Designing a minibinder against an S24/S26 family peptidase

The target is an S24/S26 family peptidase from Oscillospiraceae.

Target sequence: MLIDAAGLRAYIGAILSETEAGGVMEMPVFGSSMAPFLIHGRDAVRLVKCTHPPKRGEIVLFRRLDGQYVLHRVWRVTKSGWYLLGDSQTDPEGPVHGEQICCLVLAVRRKGKWYGRNSALWRFFKTVWLVLTPVRPLFIAMLARRHARKEKVPNGA

Starting binder sequence: GKKKKKKEKKKEKKELKKIRKKAMKQMKELRKEALENSSGDDEDSEEELEFFDDFLEDMQEFFKEQLQ

Folding the sequences together gives this model.
């Protein structure tokens, strides 16, 4: 289903109305910035109202000043605000202010299975993957080369 | 020229070693917690341990390539 930017903003606005009323809302993952943890078209998130300042490693839905809604991980919390980073990125965005933070991600559906904040996979992306931020492009490139080799040599060599 | 390039390569290796040390520490802590939680009959915990072991292998190979 094709959806333009205005339609996407209206859709997310309806989700935000429900979370403000105390609802728990499921939203598909849009865009590639939270790869490899969350993949566009494959995965979804469970959103709730953000009732406490989000901490490093948590994932938030926030609104940029141009009105775009974005799903990113908290990279650093400072006195000036939050610095946020997509899992596929290396260059944090910020400072983002509290009124821009709309929802907290309570759980994720990854490859059809739900993972909460206590799962080891969630904690891995919250910790180890964040530490690897400076080397992510090189690390991902190495993984792609290794996966390509394994597929072309299926039974050893 | 070459001295400046060698100094930058040495500094880069030092930073890579810091990243490896911190990542390995966090990975070991997560794996230990996953092992402690898997003492029962939890098949999801065994899948998580397999993920950690596979990723640990990939991460070790990455740093081996970068630090050789």
């Amino acid at each position: 289903m094709l959806i333009d930017a205005a339609g996407l903003r209206a859709y997310i606005g309806a989700i935000l109305s429900e979370t403000e009323a105390g609802g728990v809302m499921e939203m598909p993952v849009f865009g590639s910035s939270m790869a490899p943890f969350l993949i566009h078209g494959r995965d979804a998130v469970r959103l709730v109202k953000c009732t406490h300042p989000p901490k490093r490693g948590e994932i938030v839905l926030f609104r940029r000043l141009d009105g775009q809604y974005v799903l990113h991980r908290v990279w650093r919390v400072t006195k000036s605000g939050w610095y946020l980073l997509g899992d596929s990125q290396t260059d944090p965005e910020g400072p983002v202010h509290g009124e821009q933070i709309c929802c907290l991600v309570l759980a994720v559906r990854r490859k059809g299975k739900w993972y909460g904040r206590n799962s080891a996979l969630w904690r891995f992306f919250k910790t180890v993957w964040l530490v690897l931020t400076p080397v992510r492009p090189l690390f991902i490139a190495m993984l792609a080369r290794r996966h390509a080799r394994k597929e072309k040599v299926p039974n050893g060599a | 020229g070459k001295k400046k390039k060698k100094k930058e390569k040495k500094k880069e290796k030092k930073e890579l070693k810091k990243i490896r040390k911190k990542a390995m520490k966090q990975m070991k802590e997560l794996r230990k917690e996953a092992l402690e939680n898997s003492s029962g009959d939890d098949e999801d915990s065994e899948e998580e341990l397999e993920f950690f072991d596979d990723f640990l292998e990939d991460m070790q190979e990455f740093f081996k390539e970068q630090l050789q």

Every structure and every change in binding described here comes from computation, not from measurement.

1. What does Asp58Asn do in the binder's second helix? Prediction: the modelled interaction gets stronger, and this becomes the best design so far. Asp58 lies against target Leu143 and forms a salt bridge with target Arg146. Asn keeps the Leu143 contact and hydrogen bonds to the arginine instead. A neutral amide may be easier to shelter beside a hydrophobic residue than a charged carboxylate.

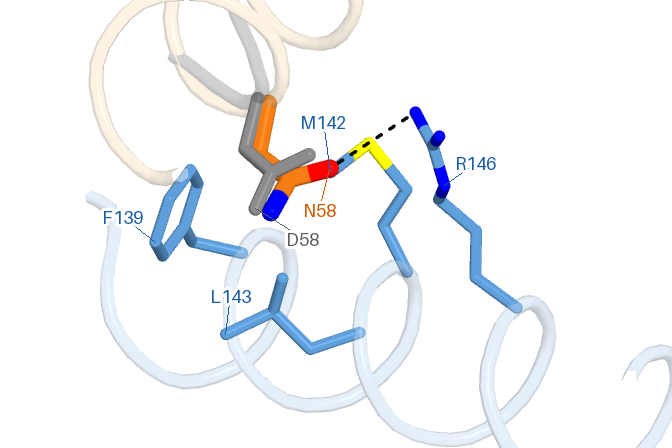
Asp58Asn near target Phe139, Met142, Leu143 and Arg146, with the old side chain gray, the new one orange and target residues blue. Only one of the repeated predictions is pictured each time, with dashes for its possible hydrogen bonds; the text goes by what most predictions agree on, which may be fewer bonds.

2. With Asn58 in place, what follows from Asp44Glu+Glu57Ile+Met59Leu in the second helix? Prediction: the modelled interaction stays about the same, so the substitutions are not kept. Position 44 loses its salt bridge to target Lys113, but binder Glu43 picks one up, perhaps compensating. Leu59 meets target Leu132 as Met did, and position 57 only grazes target Arg146 with either side chain.

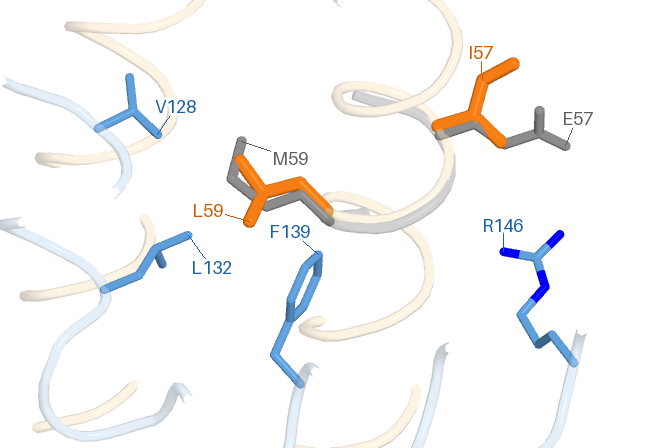
Met59Leu and Glu57Ile with target Val128, Leu132, Phe139 and Arg146.

3. How does Leu30Tyr fare in the first helix? Prediction: it weakens the modelled interaction and is dropped. Leu30 rests against target Arg123 and Phe124. Tyr also reaches Ala120, Thr127 and Val128, and hydrogen bonds to Thr127. The added contacts do not explain the loss, though a rigid ring may be awkward to accommodate here.

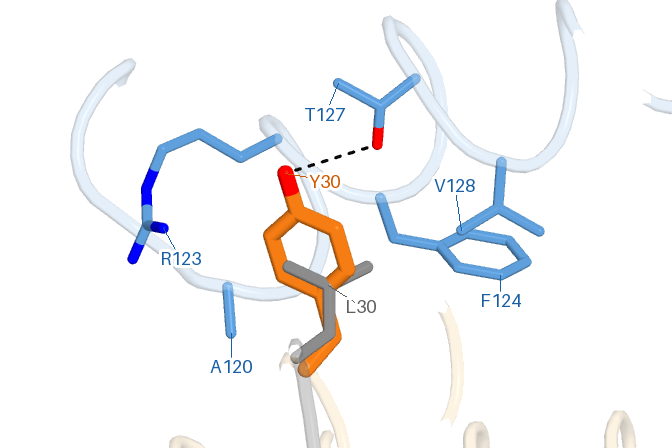
Leu30Tyr with target Ala120, Arg123, Phe124, Thr127 and Val128.

4. What happens with Glu33Ala+Glu48Ile+Phe55His, spread over both helices? Prediction: the modelled interaction gets weaker, and the set is discarded. Phe55 nestles among target Phe124, Trp129, Leu132 and Phe139, whereas the smaller, more polar His only brushes Phe124. Ala33 gives up the salt bridge to target Arg123, and Ile48 loosens the contact with target Ala120. Lost hydrophobic burial at position 55 is a plausible cause, but is not tested alone.

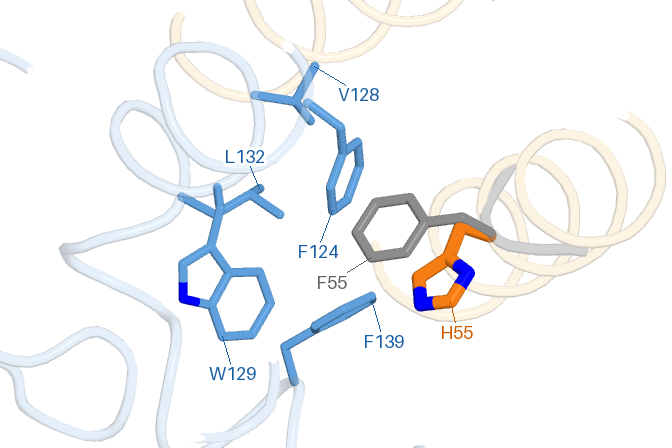
Phe55His with target Phe124, Val128, Trp129, Leu132 and Phe139.

5. How does the design respond to Leu16Val+Leu30Met+Phe62His? Prediction: the modelled interaction is far weaker, and none of these is kept. The variant cannot be placed reliably on the target, so its contacts are unknown. Beforehand, Leu16 skims target Val135, Leu30 meets Arg123 and Phe124, and Phe62, in the second helix, covers Val135, Leu138, Phe139 and Met142. Histidine may suit that greasy patch poorly, although the other substitutions could share the blame.

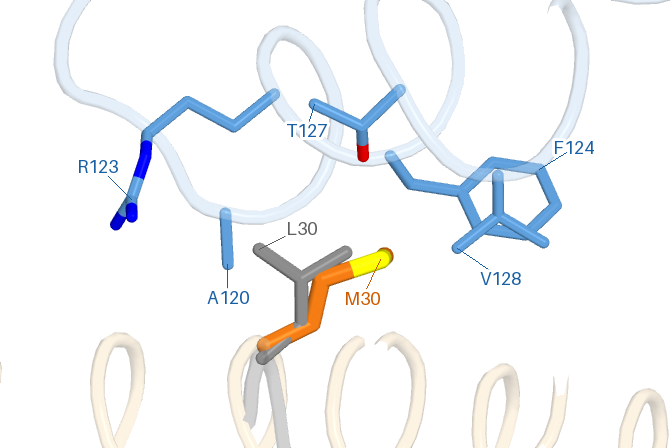
Leu30Met, with the variant laid onto the earlier design's pose, near target Arg123, Phe124 and Thr127.

6. What is the effect of Lys22Tyr+Glu33Ala+Phe51Tyr? Prediction: the modelled interaction hardly changes, and the best design so far stands. In the first helix, Tyr22 adds target Thr127 to the existing Val131 contact, while Ala33 loses the Arg123 salt bridge. In the second, Tyr51 retains target Leu121 and Phe124 but not Phe125. The salt bridge seems dispensable here, unless gains elsewhere mask its loss.

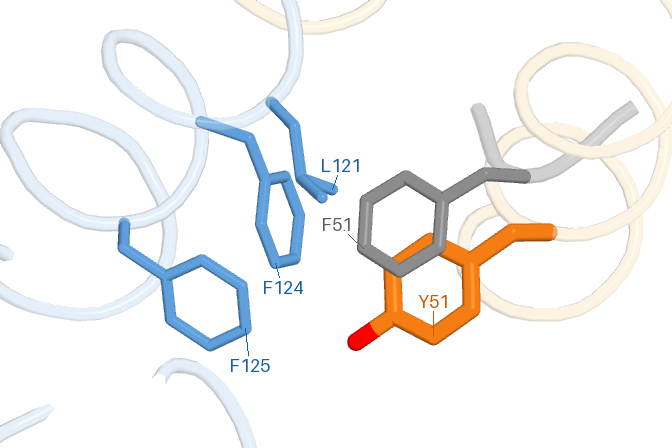
Phe51Tyr with target Leu121, Phe124 and Phe125.

7. What does Leu30Phe do? Prediction: a weaker modelled interaction results, so Leu stays. Phe keeps the contacts with target Arg123 and Phe124 and extends to Thr127 and Val128, while binder Met27 loses its hold on Val128. Since Tyr also does worse, the difficulty is probably the bulk or shape of the ring rather than tyrosine's hydroxyl.

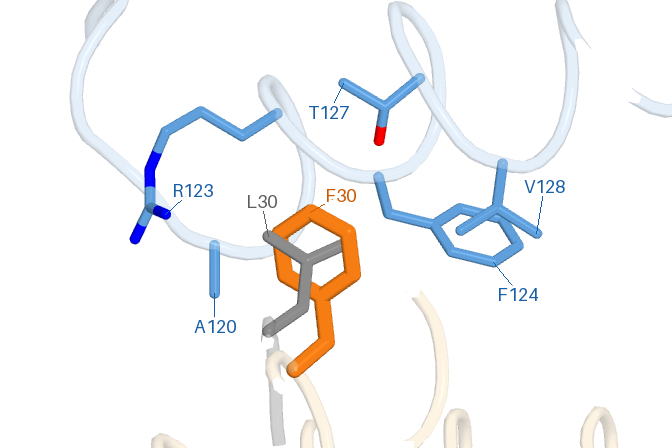
Leu30Phe with target Ala120, Arg123, Phe124, Thr127 and Val128.

8. Where does Leu30Met+Phe51Tyr+Phe62Tyr lead? Prediction: the modelled interaction becomes much weaker, and the set is left behind. Met30 and Tyr62 touch the same target residues as their predecessors. Tyr51 loses target Phe125, and binder Gln26 loses its hydrogen bond to the target's Val128 backbone, but both also happen in trial 6 without net harm. Contacts therefore explain little. Burying a hydroxyl at 62 or restraining a flexible Met at 30 might be costly; trial 5 also alters both positions, so neither is isolated.

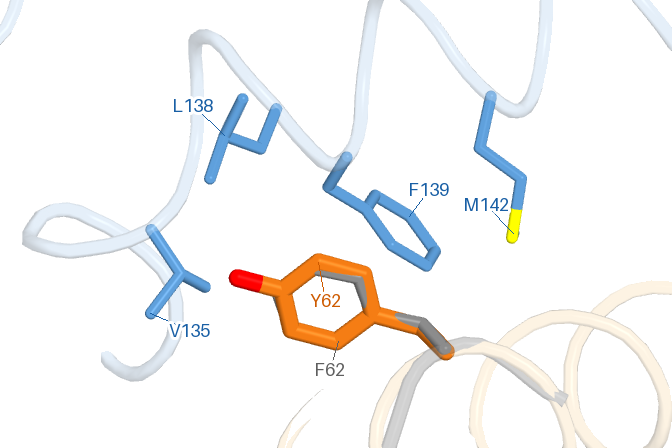
Phe62Tyr with target Val135, Leu138, Phe139 and Met142.

9. What comes of Gln26Asp in the first helix? Prediction: the modelled interaction is essentially unchanged, and Gln remains. Gln26 touches target Thr127 and Val128 and hydrogen bonds to the Val128 backbone. The shorter Asp reaches only Thr127, while binder Glu57 gains a salt bridge to target Arg146. The hydrogen bond appears not to be essential.

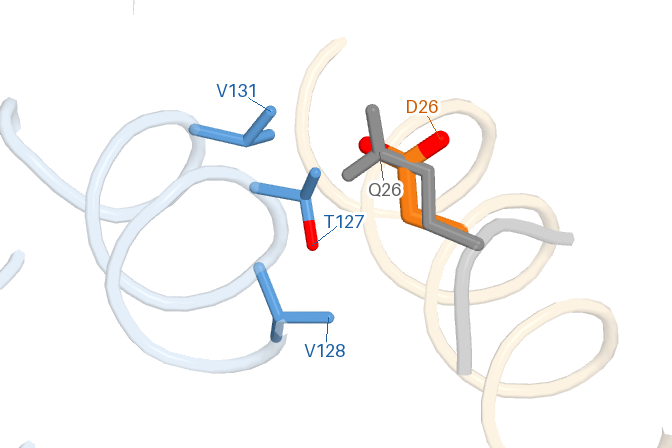
Gln26Asp with target Thr127, Val128 and Val131.

10. How does Asp44Glu fare on its own? Prediction: there is no appreciable shift in the modelled interaction, so Asp stays. Both acids form a salt bridge with target Lys113, and the longer Glu also lies against it. The flexible lysine can presumably accommodate either length.

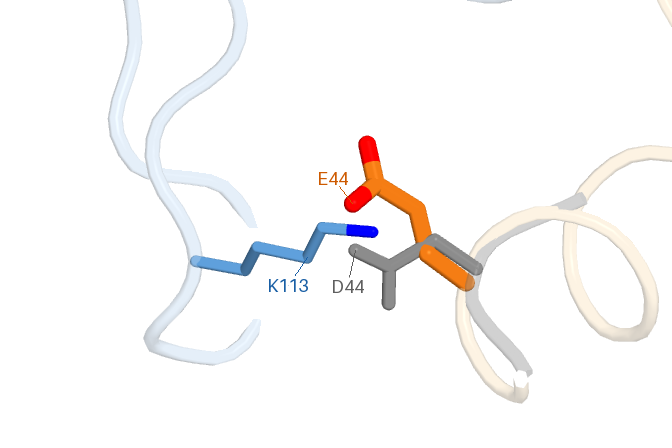
Asp44Glu with target Lys113.

11. What happens with Gln26Asp+Leu30Ile+Glu48Thr? Prediction: the modelled interaction strengthens, and this replaces the best design so far. Asp26 again touches only target Thr127. Ile30 keeps Arg123 and Phe124 and adds Ala120, which position 48 vacates as Thr, merely grazing Leu121. Binder Phe52 now reaches target Leu121, and binder Met59 reaches Phe139. Branched Ile and a smaller, uncharged residue at 48 may let the hydrophobic faces settle together. Gln26Asp makes little difference alone, but the other two are not separated.

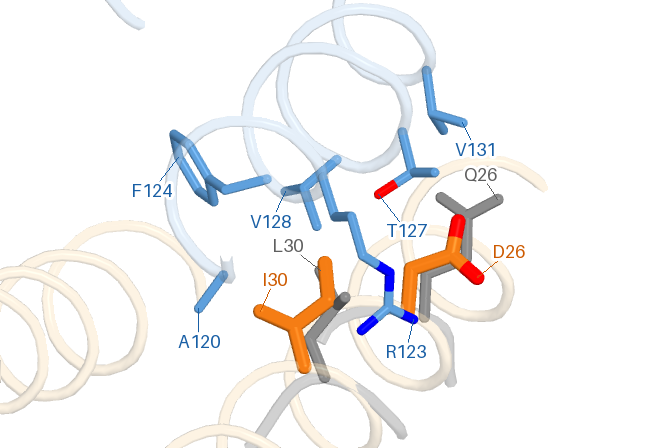
Leu30Ile and Gln26Asp with target Ala120, Arg123, Phe124, Thr127 and Val128.

12. With Asp26, Ile30, Thr48 and Asn58 carried forward, what does Glu12Leu+Asp44Glu+Met59Leu do? Prediction: the modelled interaction remains comparable, and nothing is adopted. Position 12, in the first helix, makes no lasting target contact either way. Glu44 keeps the hydrogen bond that Asp now makes to target Tyr115, but loses the Lys113 salt bridge. Leu59 holds target Leu132 and lets go of Phe139. These losses seem tolerable.

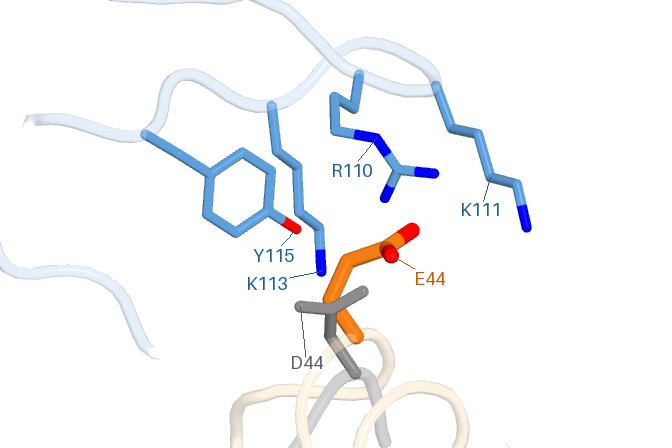
Asp44Glu with target Arg110, Lys111, Lys113 and Tyr115.

13. What about Glu33Asp+Asp44Glu+Met59Leu? Prediction: the modelled interaction is again much the same, so the set is not kept. Asp33 preserves the salt bridge to target Arg123, and Leu59 meets both Leu132 and Phe139, as Met does. Glu44 leaves target Lys113 and Tyr115 for Ala120. Its shifting partners suggest that this edge of the interface is loosely held.

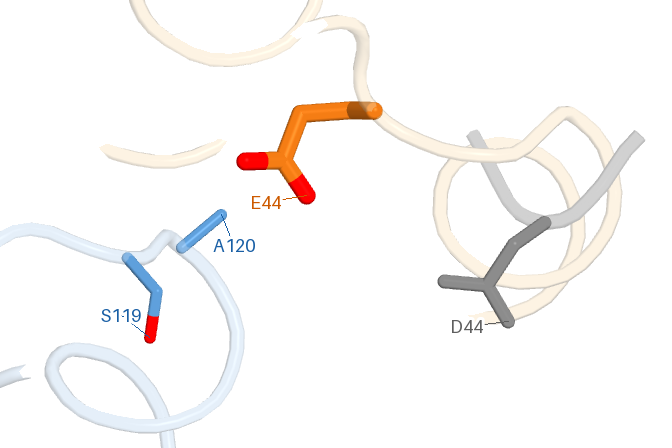
Asp44Glu near target Ser119 and Ala120, with the old binder laid onto the new pose.

14. How does Glu15Tyr+Glu65Met+Gln66Leu fare? Prediction: no clear gain or loss appears in the modelled interaction, and the set is passed over. In the first helix, Tyr15 reaches target Pro134, where Glu had no stable partner, while binder Ile19 loses target Leu132. Near the binder's C-terminus, position 65 still only skims target Met142, and position 66 trades a faint contact with Leu138 for one with Val135. These hydrophobic additions probably remain too exposed to help.

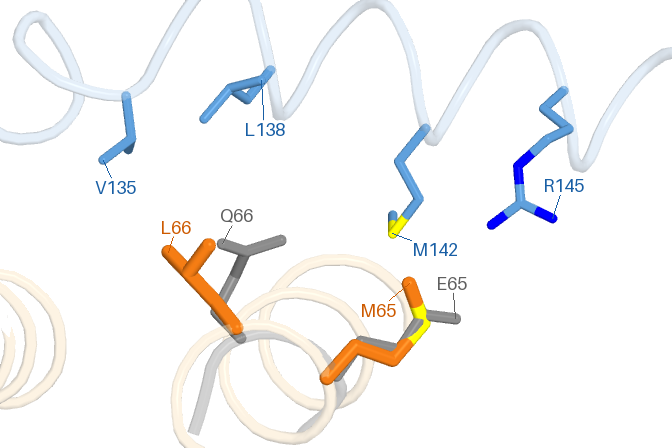
Glu65Met and Gln66Leu with target Val135, Leu138, Met142 and Arg145.

15. What follows from Met27Ile+Phe51Leu+Glu61Tyr? Prediction: the modelled interaction weakens, and the set is rejected. In the first helix, Ile27 keeps target Phe124 but misses Val128, which the longer Met reaches. Leu51 loses the ring's steady contacts with target Leu121 and Phe124. Tyr61 lies against target Met142 and Arg146, where Glu only brushed the arginine. Thinner packing around Phe124 may outweigh that gain at the rim.

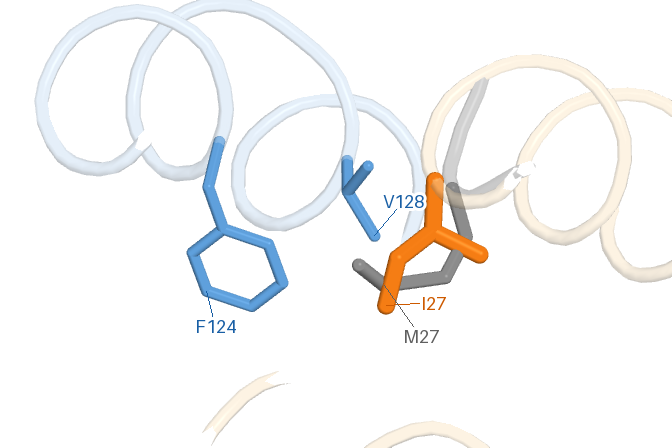
Met27Ile with target Phe124 and Val128.

16. What does Glu65Met do by itself? Prediction: the modelled interaction holds about level, and Glu stays. Either side chain has only glancing contact with target Met142. As in trial 14, there seems to be little surface for a hydrophobic residue to bury here.

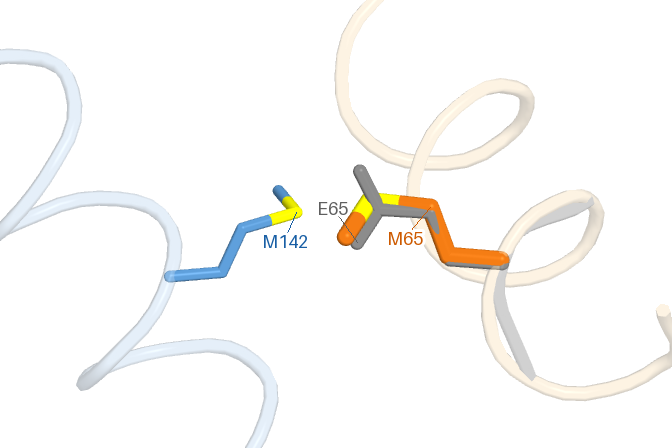
Glu65Met with target Met142.

17. What is the effect of Ala23Ser+Ile30Gln+Glu61Arg? Prediction: the modelled interaction gets far weaker, and none is kept. In the first helix, Ser23 retains the contact with target Leu132 but brings a hydroxyl to it. Gln30 hydrogen bonds to target Arg123 while losing Ala120 and Phe124. Arg61 puts a positive charge beside target Arg146, and binder Met59 slips off Leu132. Buried polarity, lost packing and charge repulsion could each contribute.

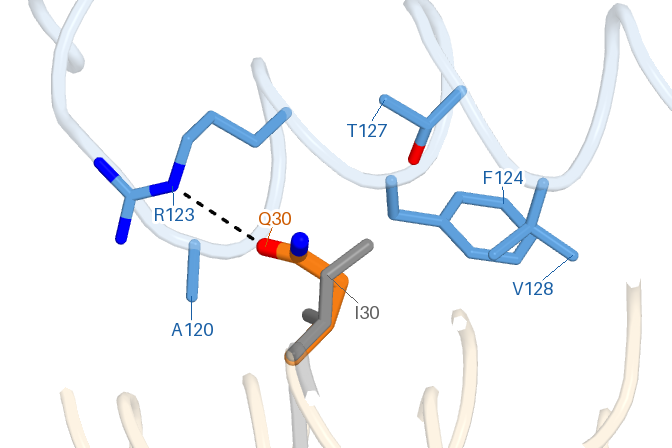
Ile30Gln with target Ala120, Arg123, Phe124, Thr127 and Val128.

The best design overall comes from trial 11 and differs from the start by Gln26Asp+Leu30Ile+Glu48Thr+Asp58Asn. Its modelled interaction is far stronger than the starting design's, and its interface is predicted with confidence.

Final binder sequence: GKKKKKKEKKKEKKELKKIRKKAMKDMKEIRKEALENSSGDDEDSEETLEFFDDFLENMQEFFKEQLQ

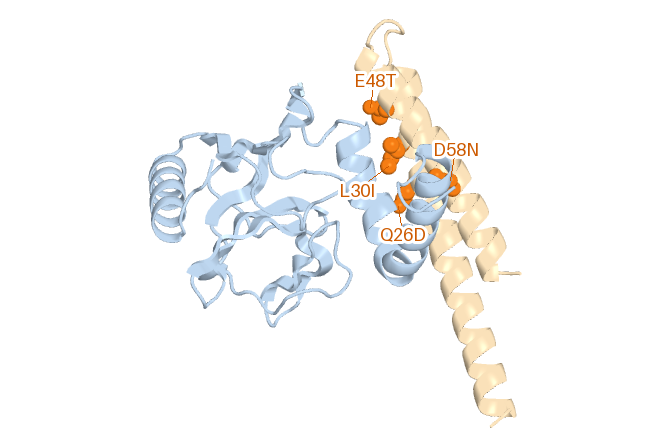
The whole final complex, with the target pale blue, the binder pale orange and side chains that differ from the start as orange spheres.

The predictions favor a hydrophobic face against the target's helices. Binder Phe51, Phe52 and Phe55 gather around target Phe124, with Phe55 extending to Trp129, Leu132 and Phe139, while Phe62 covers Val135, Leu138, Phe139 and Met142. Binder Ile19, Ala23, Met27, Met59 and Phe63 complete the surface around target Val128 and Leu132. Position 30 does best with a branched aliphatic side chain, and position 58 with neutral Asn beside target Arg146. Thr48 belongs to the favored combination, though its own contribution is unknown.

Acidic residues at binder positions 33 and 44 complement target Arg123 and Lys113, but their salt bridges appear negotiable, and extra hydrophobicity at 12, 15, 65 and 66 brings no predicted gain. The clearest thing to avoid is Phe or Tyr at 30. On evidence from combined substitutions only, the predictions also disfavor Met or Gln at 30, more polar residues at 23, 55 and 62, shorter side chains at 27 and 51, and a positive charge at 61 facing target Arg146.